# A minibinder against a helical surface of a TolC family protein

The binder covers a helical surface of a TolC family protein, where alanines and larger nonpolar residues lie among charged side chains. It is a 93-residue minibinder that initially meets this surface mainly through helices 1 and 4. Every structure and every effect on binding described here is computed rather than measured.

Target sequence: MGADADYVIEPEDSLAYITSRLMEIEVAIYRGPLAMGRERNALVVAEERYNTAKAKALLAVPVEDDGRKLTAGEREARAFLATGLEREAYQIADAAFKYSQDVSRSLDREKDALQTRSANLRAELQLSGKGGA

Starting binder, the first lead: SPPEENAEDLFEFFQPFMAGNKEGLEKLIKKMAKRLSKNSKSKKSKKLRKKYKKLAKKAMKSDKVDPEVLFELMTLFLEVIEDAIDKREEAEE

Predicted starting complex, target first:
């Protein structure tokens, strides 16, 4: 209230701003594990479905087509094309999970920086008040 | 084979998204929207596609990507893909 009457604070450097931003970040970090858990589960399911579909597709590729024996490469290409939907679902689920991890890590780094700035600013205020040791 | 071979399409297809920048996210959202239009024949898929477009528009206007909005977008996409897989499997029975 009146404790900071002699201190000139810019908006981005004020303890009030830093405290408000830290609260926003801490809420986001608290909720992040729940969101990542859902994306992790979706990834596990999509991966299993893709692996199963790939195995089934390989077993379903015929030995011959149009009177000619298919090469191993042709058989793999056919199985790959037959499982495009499952592969895409797996790719999307994996990307979502990894992005959530990156956002969580970015929030952690910002939190650490803001906590350091807050500690430094508080220490400077104490020194300005009298060099109070 | 190594997990990295199974992830080959993942890194190339979603590499811009993995960079974590707005441009990469925009590319991913557009690719997903194009894929959704290929699978939007059912009434369920049409509803999911409409919801996806609204959320995608909101996400692209923001300076930051909210992880919950992205999760909802990915969930909608996955639901449409799962529906398409289920219908293909039913046709194969």
């Amino acid at each position: 209230m009146g404790a900071d009457a002699d201190y000139v604070i810019e908006p981005e450097d004020s303890l009030a701003y830093i405290t408000s931003r830290l609260m926003e970040i801490e809420v986001a970090i608290y909720r992040g594990p729940l969101a990542m858990g859902r994306e992790r589960n979706a990834l596990v399911v999509a991966e299993e479905r893709y692996n199963t579909a790939k195995a089934k597709a390989l077993l379903a590729v015929p030995v011959e087509d149009d009177g000619r024996k298919l090469t191993a490469g042709e058989r793999e290409a056919r199985a790959f094309l037959a499982t495009g939907l499952e592969r895409e679902a797996y790719q999307i689920a994996d990307a979502a999970f990894k992005y959530s991890q990156d956002v969580s890590r970015s929030l952690d780094r910002e939190k650490d920086a803001l906590q350091t700035r807050s500690a430094n600013l508080r220490a400077e205020l104490q020194l300005s008040g009298k060099g109070g040791a | 084979s190594p997990p990295e071979e199974n992830a080959e399409d993942l890194f190339e297809f979603f590499q811009p998204f993995m960079a974590g920048n707005k441009e990469g996210l925009e590319k991913l959202i557009k690719k997903m929207a194009k894929r959704l239009s290929k699978n939007s024949k059912s009434k369920k898929s049409k509803k999911l596609r409409k919801k996806y477009k609204k959320l995608a528009k909101k996400a692209m206007k923001s300076d930051k990507v909210d992880p919950e909005v992205l999760f909802e977008l990915m969930t909608l996409f996955l639901e449409v893909i799962e529906d398409a897989i289920d219908k293909r499997e039913e046709a194969e029975e």

## The region around target residues 85 to 99

Trial 1 tests L10→H/L78→A/R88→Y. Binder L10 rests against target Q91, L78 against target A89, and R88 forms a salt bridge with target E86. Introducing these mutations lowers the predicted affinity. The variant has no reliable placement, plausibly because it gives up nonpolar bulk and a charge pair together.

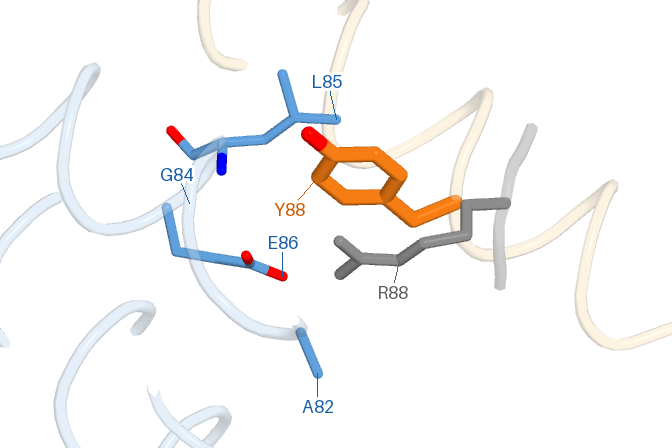
R88→Y laid onto the earlier pose near target A82, G84, L85 and E86, with the old side chain gray, the new one orange and target residues blue. The close-ups each come from a single predicted structure, whose polar contacts are dashed; the discussion ignores those that don't recur across predictions.

Trial 2, D9→E/L10→I/R88→M, again replaces the binder's partners for target Q91 and E86, along with D9, which has no steady contact. The combination is a large setback for predicted binding. Its position is also uncertain. Methionine cannot form the salt bridge, although branching at position 10 may contribute too.

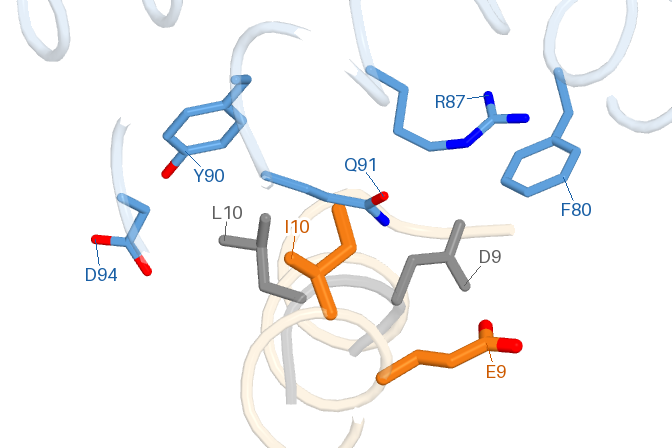
L10→I and D9→E laid onto the earlier pose near target R87, Y90, Q91 and D94.

Trial 3 makes F14→V/K64→R/A84→N. Binder F14 lies on target I92 and A95, K64 has no partner, and A84 grazes target L85. The variant's modelled engagement likely remains steady. In a shifted pose, V14 loses contact, while R64 pairs with target E24 but approaches the like-charged R21. Binder F71 also reaches target A35, so gains may offset losses.

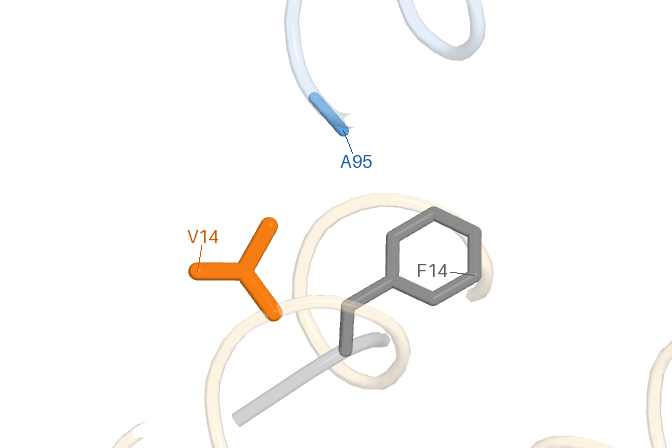
F14→V near target A95, with the old binder laid onto the new pose.

Trial 4, M18→I, changes a loop residue that brushes target A95 and D102. With this mutation, the complex is predicted to be about as stable as before. I18 only skims target Y99, apparently exchanging one marginal contact for another.

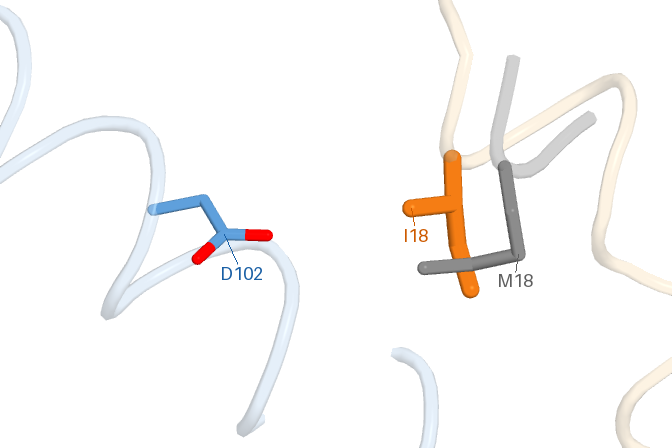
M18→I near target D102, with the old binder laid onto the new pose.

Trial 5 combines F14→L/F17→Y/I85→Q. Binder F14 covers target I92 and A95, F17 meets target Y99, and I85 sits against target R49, L85 and E86. The predicted association is far weaker than in the current lead. No dependable pose emerges. Since position 14 has already tolerated a smaller residue, a polar glutamine beside target L85 is a plausible cause.

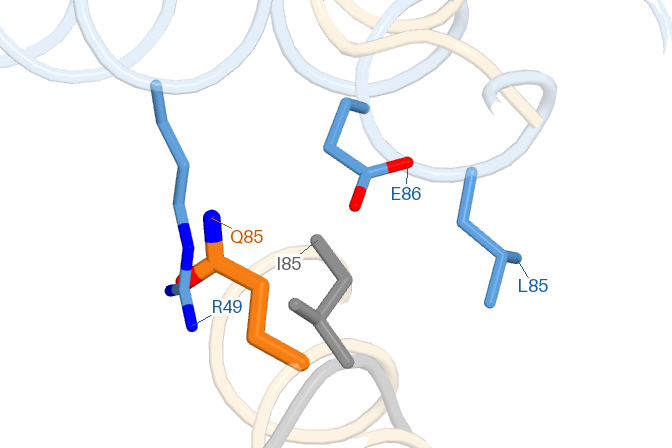
I85→Q laid onto the earlier pose near target R49, L85 and E86.

## The face of helix 4

Trial 6, L10→Q/I85→Q/D86→Y, replaces the binder residues touching target Q91 and L85, plus the aspartate paired with target R49. These mutations reduce the computed affinity. The binder again lacks a clear placement. The recurrence of I85→Q suggests a need for nonpolar character there, but the other mutations confound that reading.

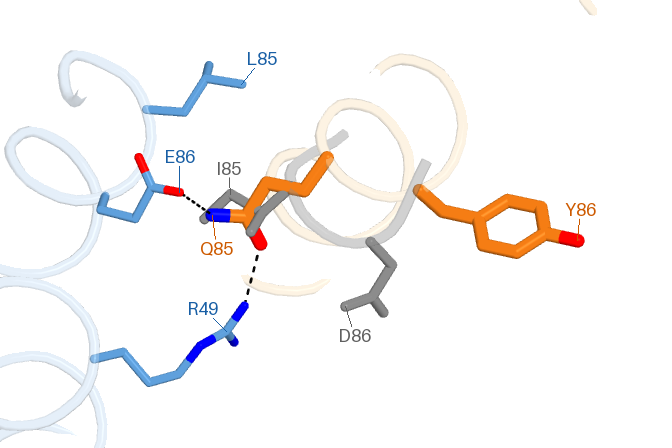
I85→Q and D86→Y near target R49, L85 and E86.

Trial 7 introduces T75→F where the binder has no steady target contact. The mutation improves predicted binding and is carried forward. F75 lies against target R38, E39 and A42, while the pose shifts and binder F17 loses most of its contact with target Y99. The ring probably covers the small alanine and the nonpolar stems of its charged neighbours, which threonine is too short to reach.

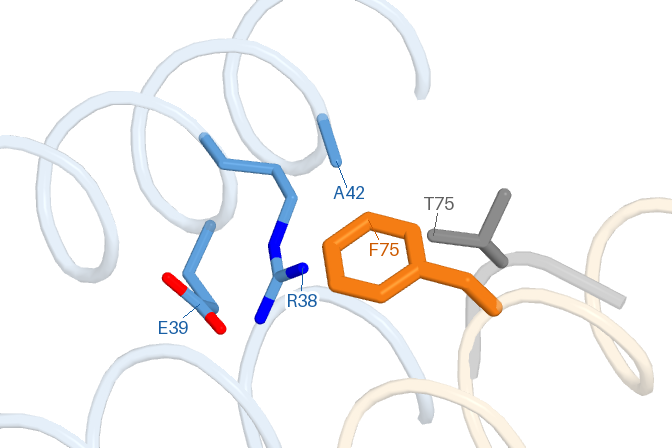
T75→F near target R38, E39 and A42.

Trial 8 tests S1→F/L70→K/E82→Y. Binder S1 is free, L70 touches target Y99, and E82 forms a salt bridge with target R49. Engagement is expected to hold steady. The pose moves, and F1 finds no partner, but K70 still meets target Y99, presumably through its hydrocarbon stem. Y82 rests on target R49 and A89, which may compensate for the lost charge pair.

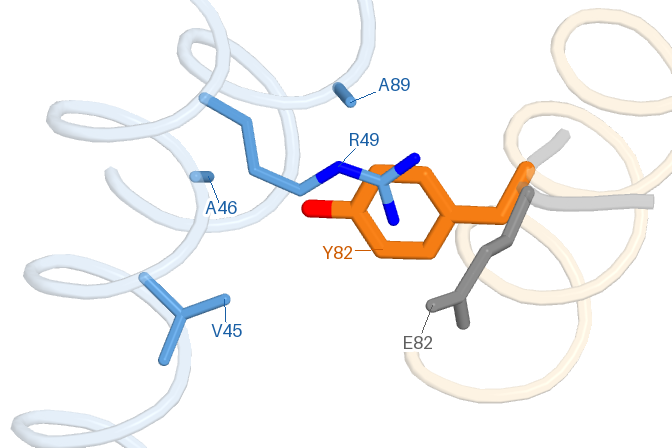
E82→Y near target V45, A46, R49 and A89.

Trial 9 makes F71→Q/F75→A/I85→F. Binder F71 contacts target E39, Y99 and S100, F75 covers target R38, E39 and A42, and I85 meets target L85 and E86. The modelled complex is about as stable as before. In an altered pose, A75 loses contact, Q71 keeps target Y99 and hydrogen-bonds to S100, and F85 extends to target R49 and A89. These interactions may make up for the missing ring at position 75.

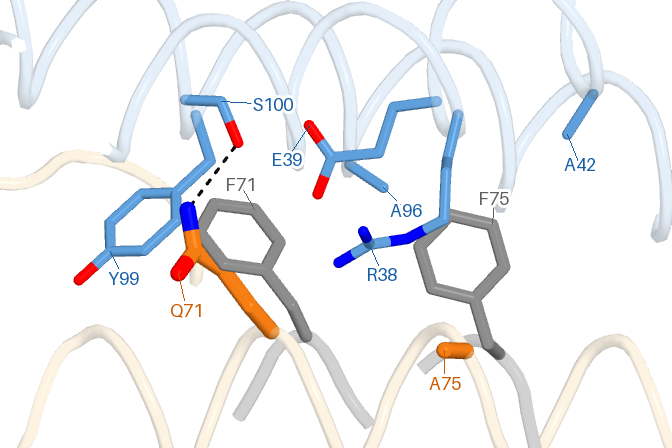
F71→Q and F75→A near target R38, E39, A42, Y99 and S100.

Trial 10 tests F14→W/M74→Y/I81→N. Binder F14 touches target I92 and A95, M74 touches target A95 and A96, and I81 touches target L85, E88 and A89. Predicted binding is much weaker than in the current lead. The binder shifts, and neither new aromatic reaches target A95. N81 hydrogen-bonds to target E88 and the L85 backbone, probably a poor exchange for nonpolar burial, though the bulkier rings may also interfere.

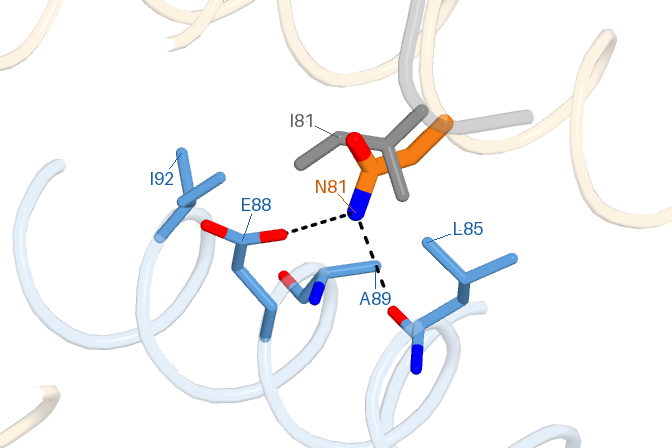
I81→N near target L85, E88, A89 and I92.

Trial 11, S1→I/L78→W/I85→Y, alters the free first residue, the leucine against target A89 and I92, and the isoleucine against target L85 and E86. The mutations sharply lower the predicted affinity. The variant cannot be placed with confidence. Because position 85 has accommodated phenylalanine, crowding by W78 is a reasonable suspect, although the tyrosine hydroxyl is not excluded.

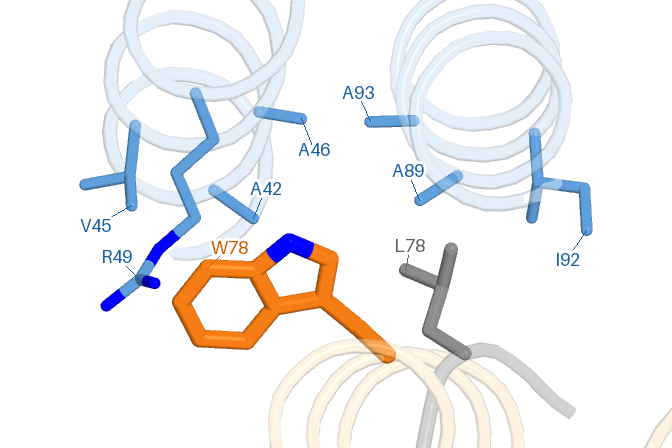
L78→W near target A42, V45, A46, A89, I92 and A93.

## Helix 1 and the margins of the interface

Trial 12 makes F17→Y alone, at a loop position now only glancing off target Y99. The change is neutral for predicted binding. Y17 has no steady contact, suggesting that this position matters little in the current lead.

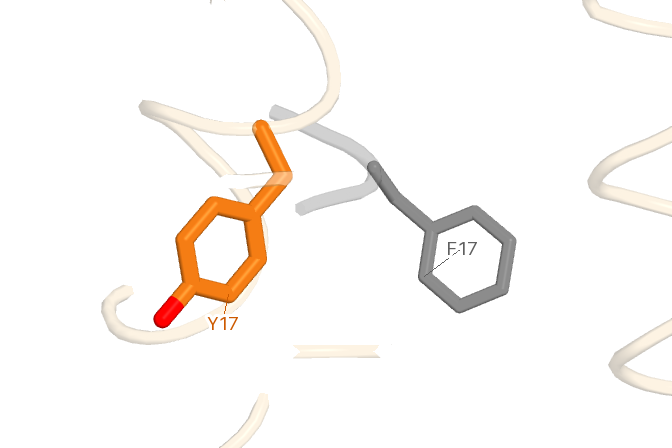
F17→Y, with no target residue close enough to be drawn.

Trial 13 combines P2→I/E68→L/L70→I. Binder P2 has no partner, E68 pairs with target R38, and L70 lies on target Y99. Modelled engagement likely stays the same. I2 remains free, I70 retains target Y99, and binder L78 loses target I92. New contacts from binder L68 and F71 to target P33 and L34, respectively, may balance that loss and the missing salt bridge.

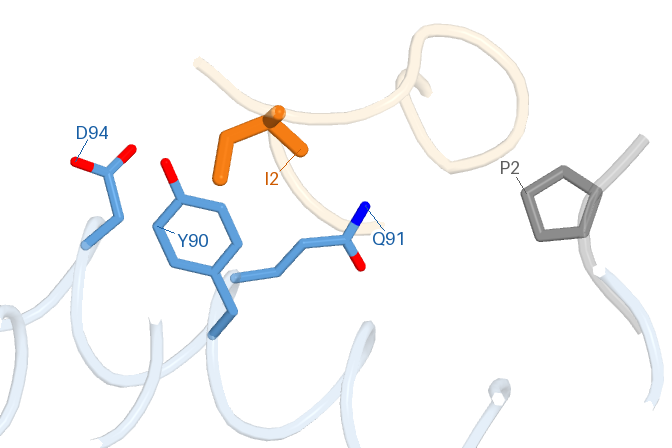
P2→I near target Y90, Q91 and D94, with the old binder laid onto the new pose.

Trial 14 tests F11→L/F14→L/F77→N. Binder F11 has no steady contact, F14 covers target I92 and A95, and F77 touches target I92. The complex is predicted to be more stable, and all three mutations are carried forward. The pose shifts so that L11 meets target Q91 and I92, while L14 and N77 keep only faint contacts. Binder E4 settles against target G84 and L85, hydrogen-bonding to the latter's backbone. Binder L10 leaves target Q91, and binder R35 loses its salt bridge to target E88. Removing the rings may let helix 1 seat better, but no single mutation can be credited.

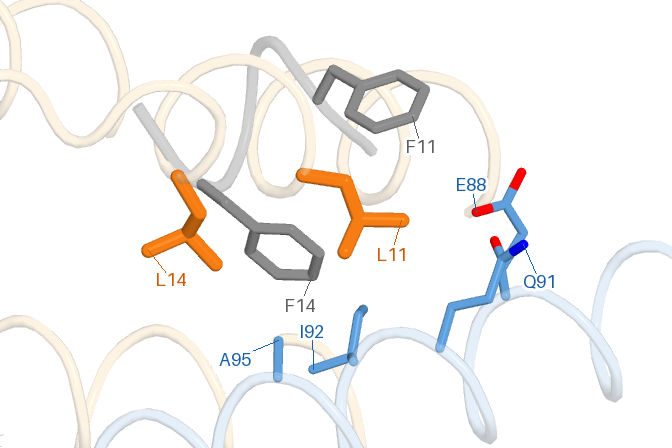
F11→L and F14→L near target E88, Q91, I92 and A95.

Trial 15 makes S1→N/A7→T/L70→T. Binder S1 now grazes target L85, A7 sits against target E88 and I92, and L70 meets target Y99. The predicted association is weaker than in the current lead. T70 keeps its contact, but N1, T7 and binder E4 all lose theirs. The contacts of binder L10 with target Q91 and binder R35 with target E88 return. Threonine at position 7 may be too bulky for the closely seated helix.

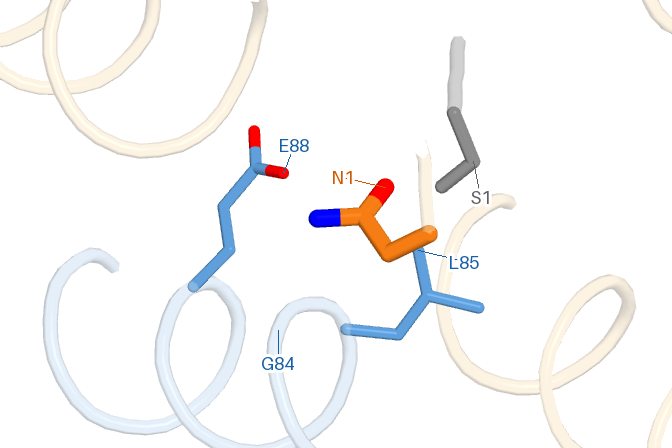
S1→N near target G84, L85 and E88, with the old binder laid onto the new pose.

Trial 16, E93→Q, changes the binder's last residue, which has no steady contact. The mutation leaves the predicted affinity essentially unchanged. Q93 is equally uninvolved, so the lost charge probably lies outside the interface.

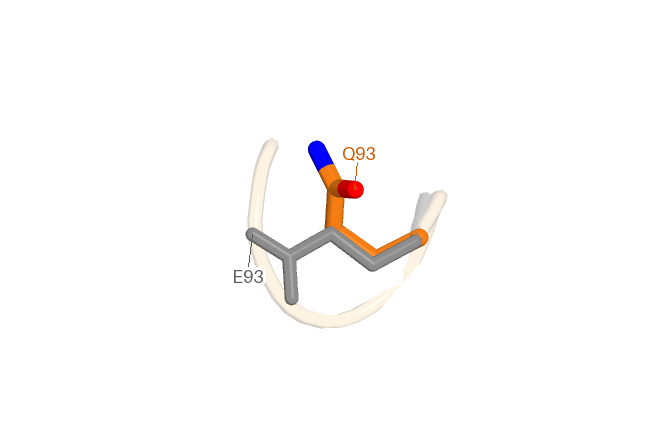
E93→Q, with no target residue close enough to be drawn.

## The assembled interface

The best design comes from trial 14 and carries F11→L/F14→L/T75→F/F77→N. It has a confidently modelled interface and is predicted to bind far better than the starting binder.

Final binder: SPPEENAEDLLEFLQPFMAGNKEGLEKLIKKMAKRLSKNSKSKKSKKLRKKYKKLAKKAMKSDKVDPEVLFELMFLNLEVIEDAIDKREEAEE

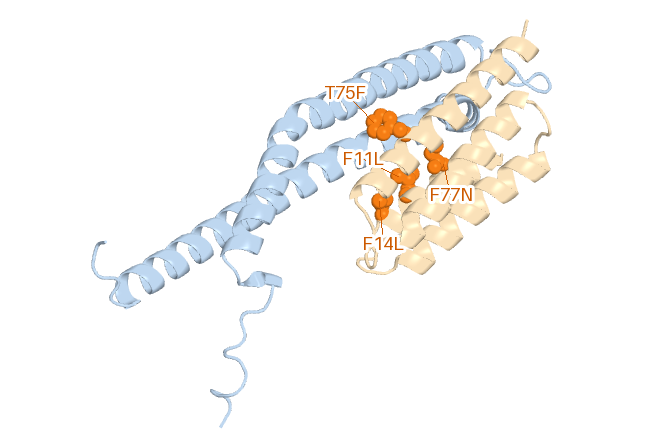
The whole final complex, with the target pale blue, the binder pale orange and side chains that differ from the start as orange spheres.

The predictions favor a nonpolar stripe on binder helix 4, with M74, L78, I81 and I85 covering target L85, A89, I92 and A96. An aromatic at binder position 75, against target R38, E39 and A42, is the one gain traced to a single mutation. Binder positions 70 and 71, beside target Y99, accept more varied side chains.

On helix 1, the predictions favor a small A7 and aliphatic L10 and L11 around target I92, with binder E4 reaching the target L85 backbone. Binder E82 and R88 complement target R49 and E86, although the first pairing appears replaceable. Changes to avoid, all inferred from combined mutations, are polar residues at binder positions 81 and 85, much larger or smaller residues at 78, added bulk at 7, and loss of the positive charge at 88.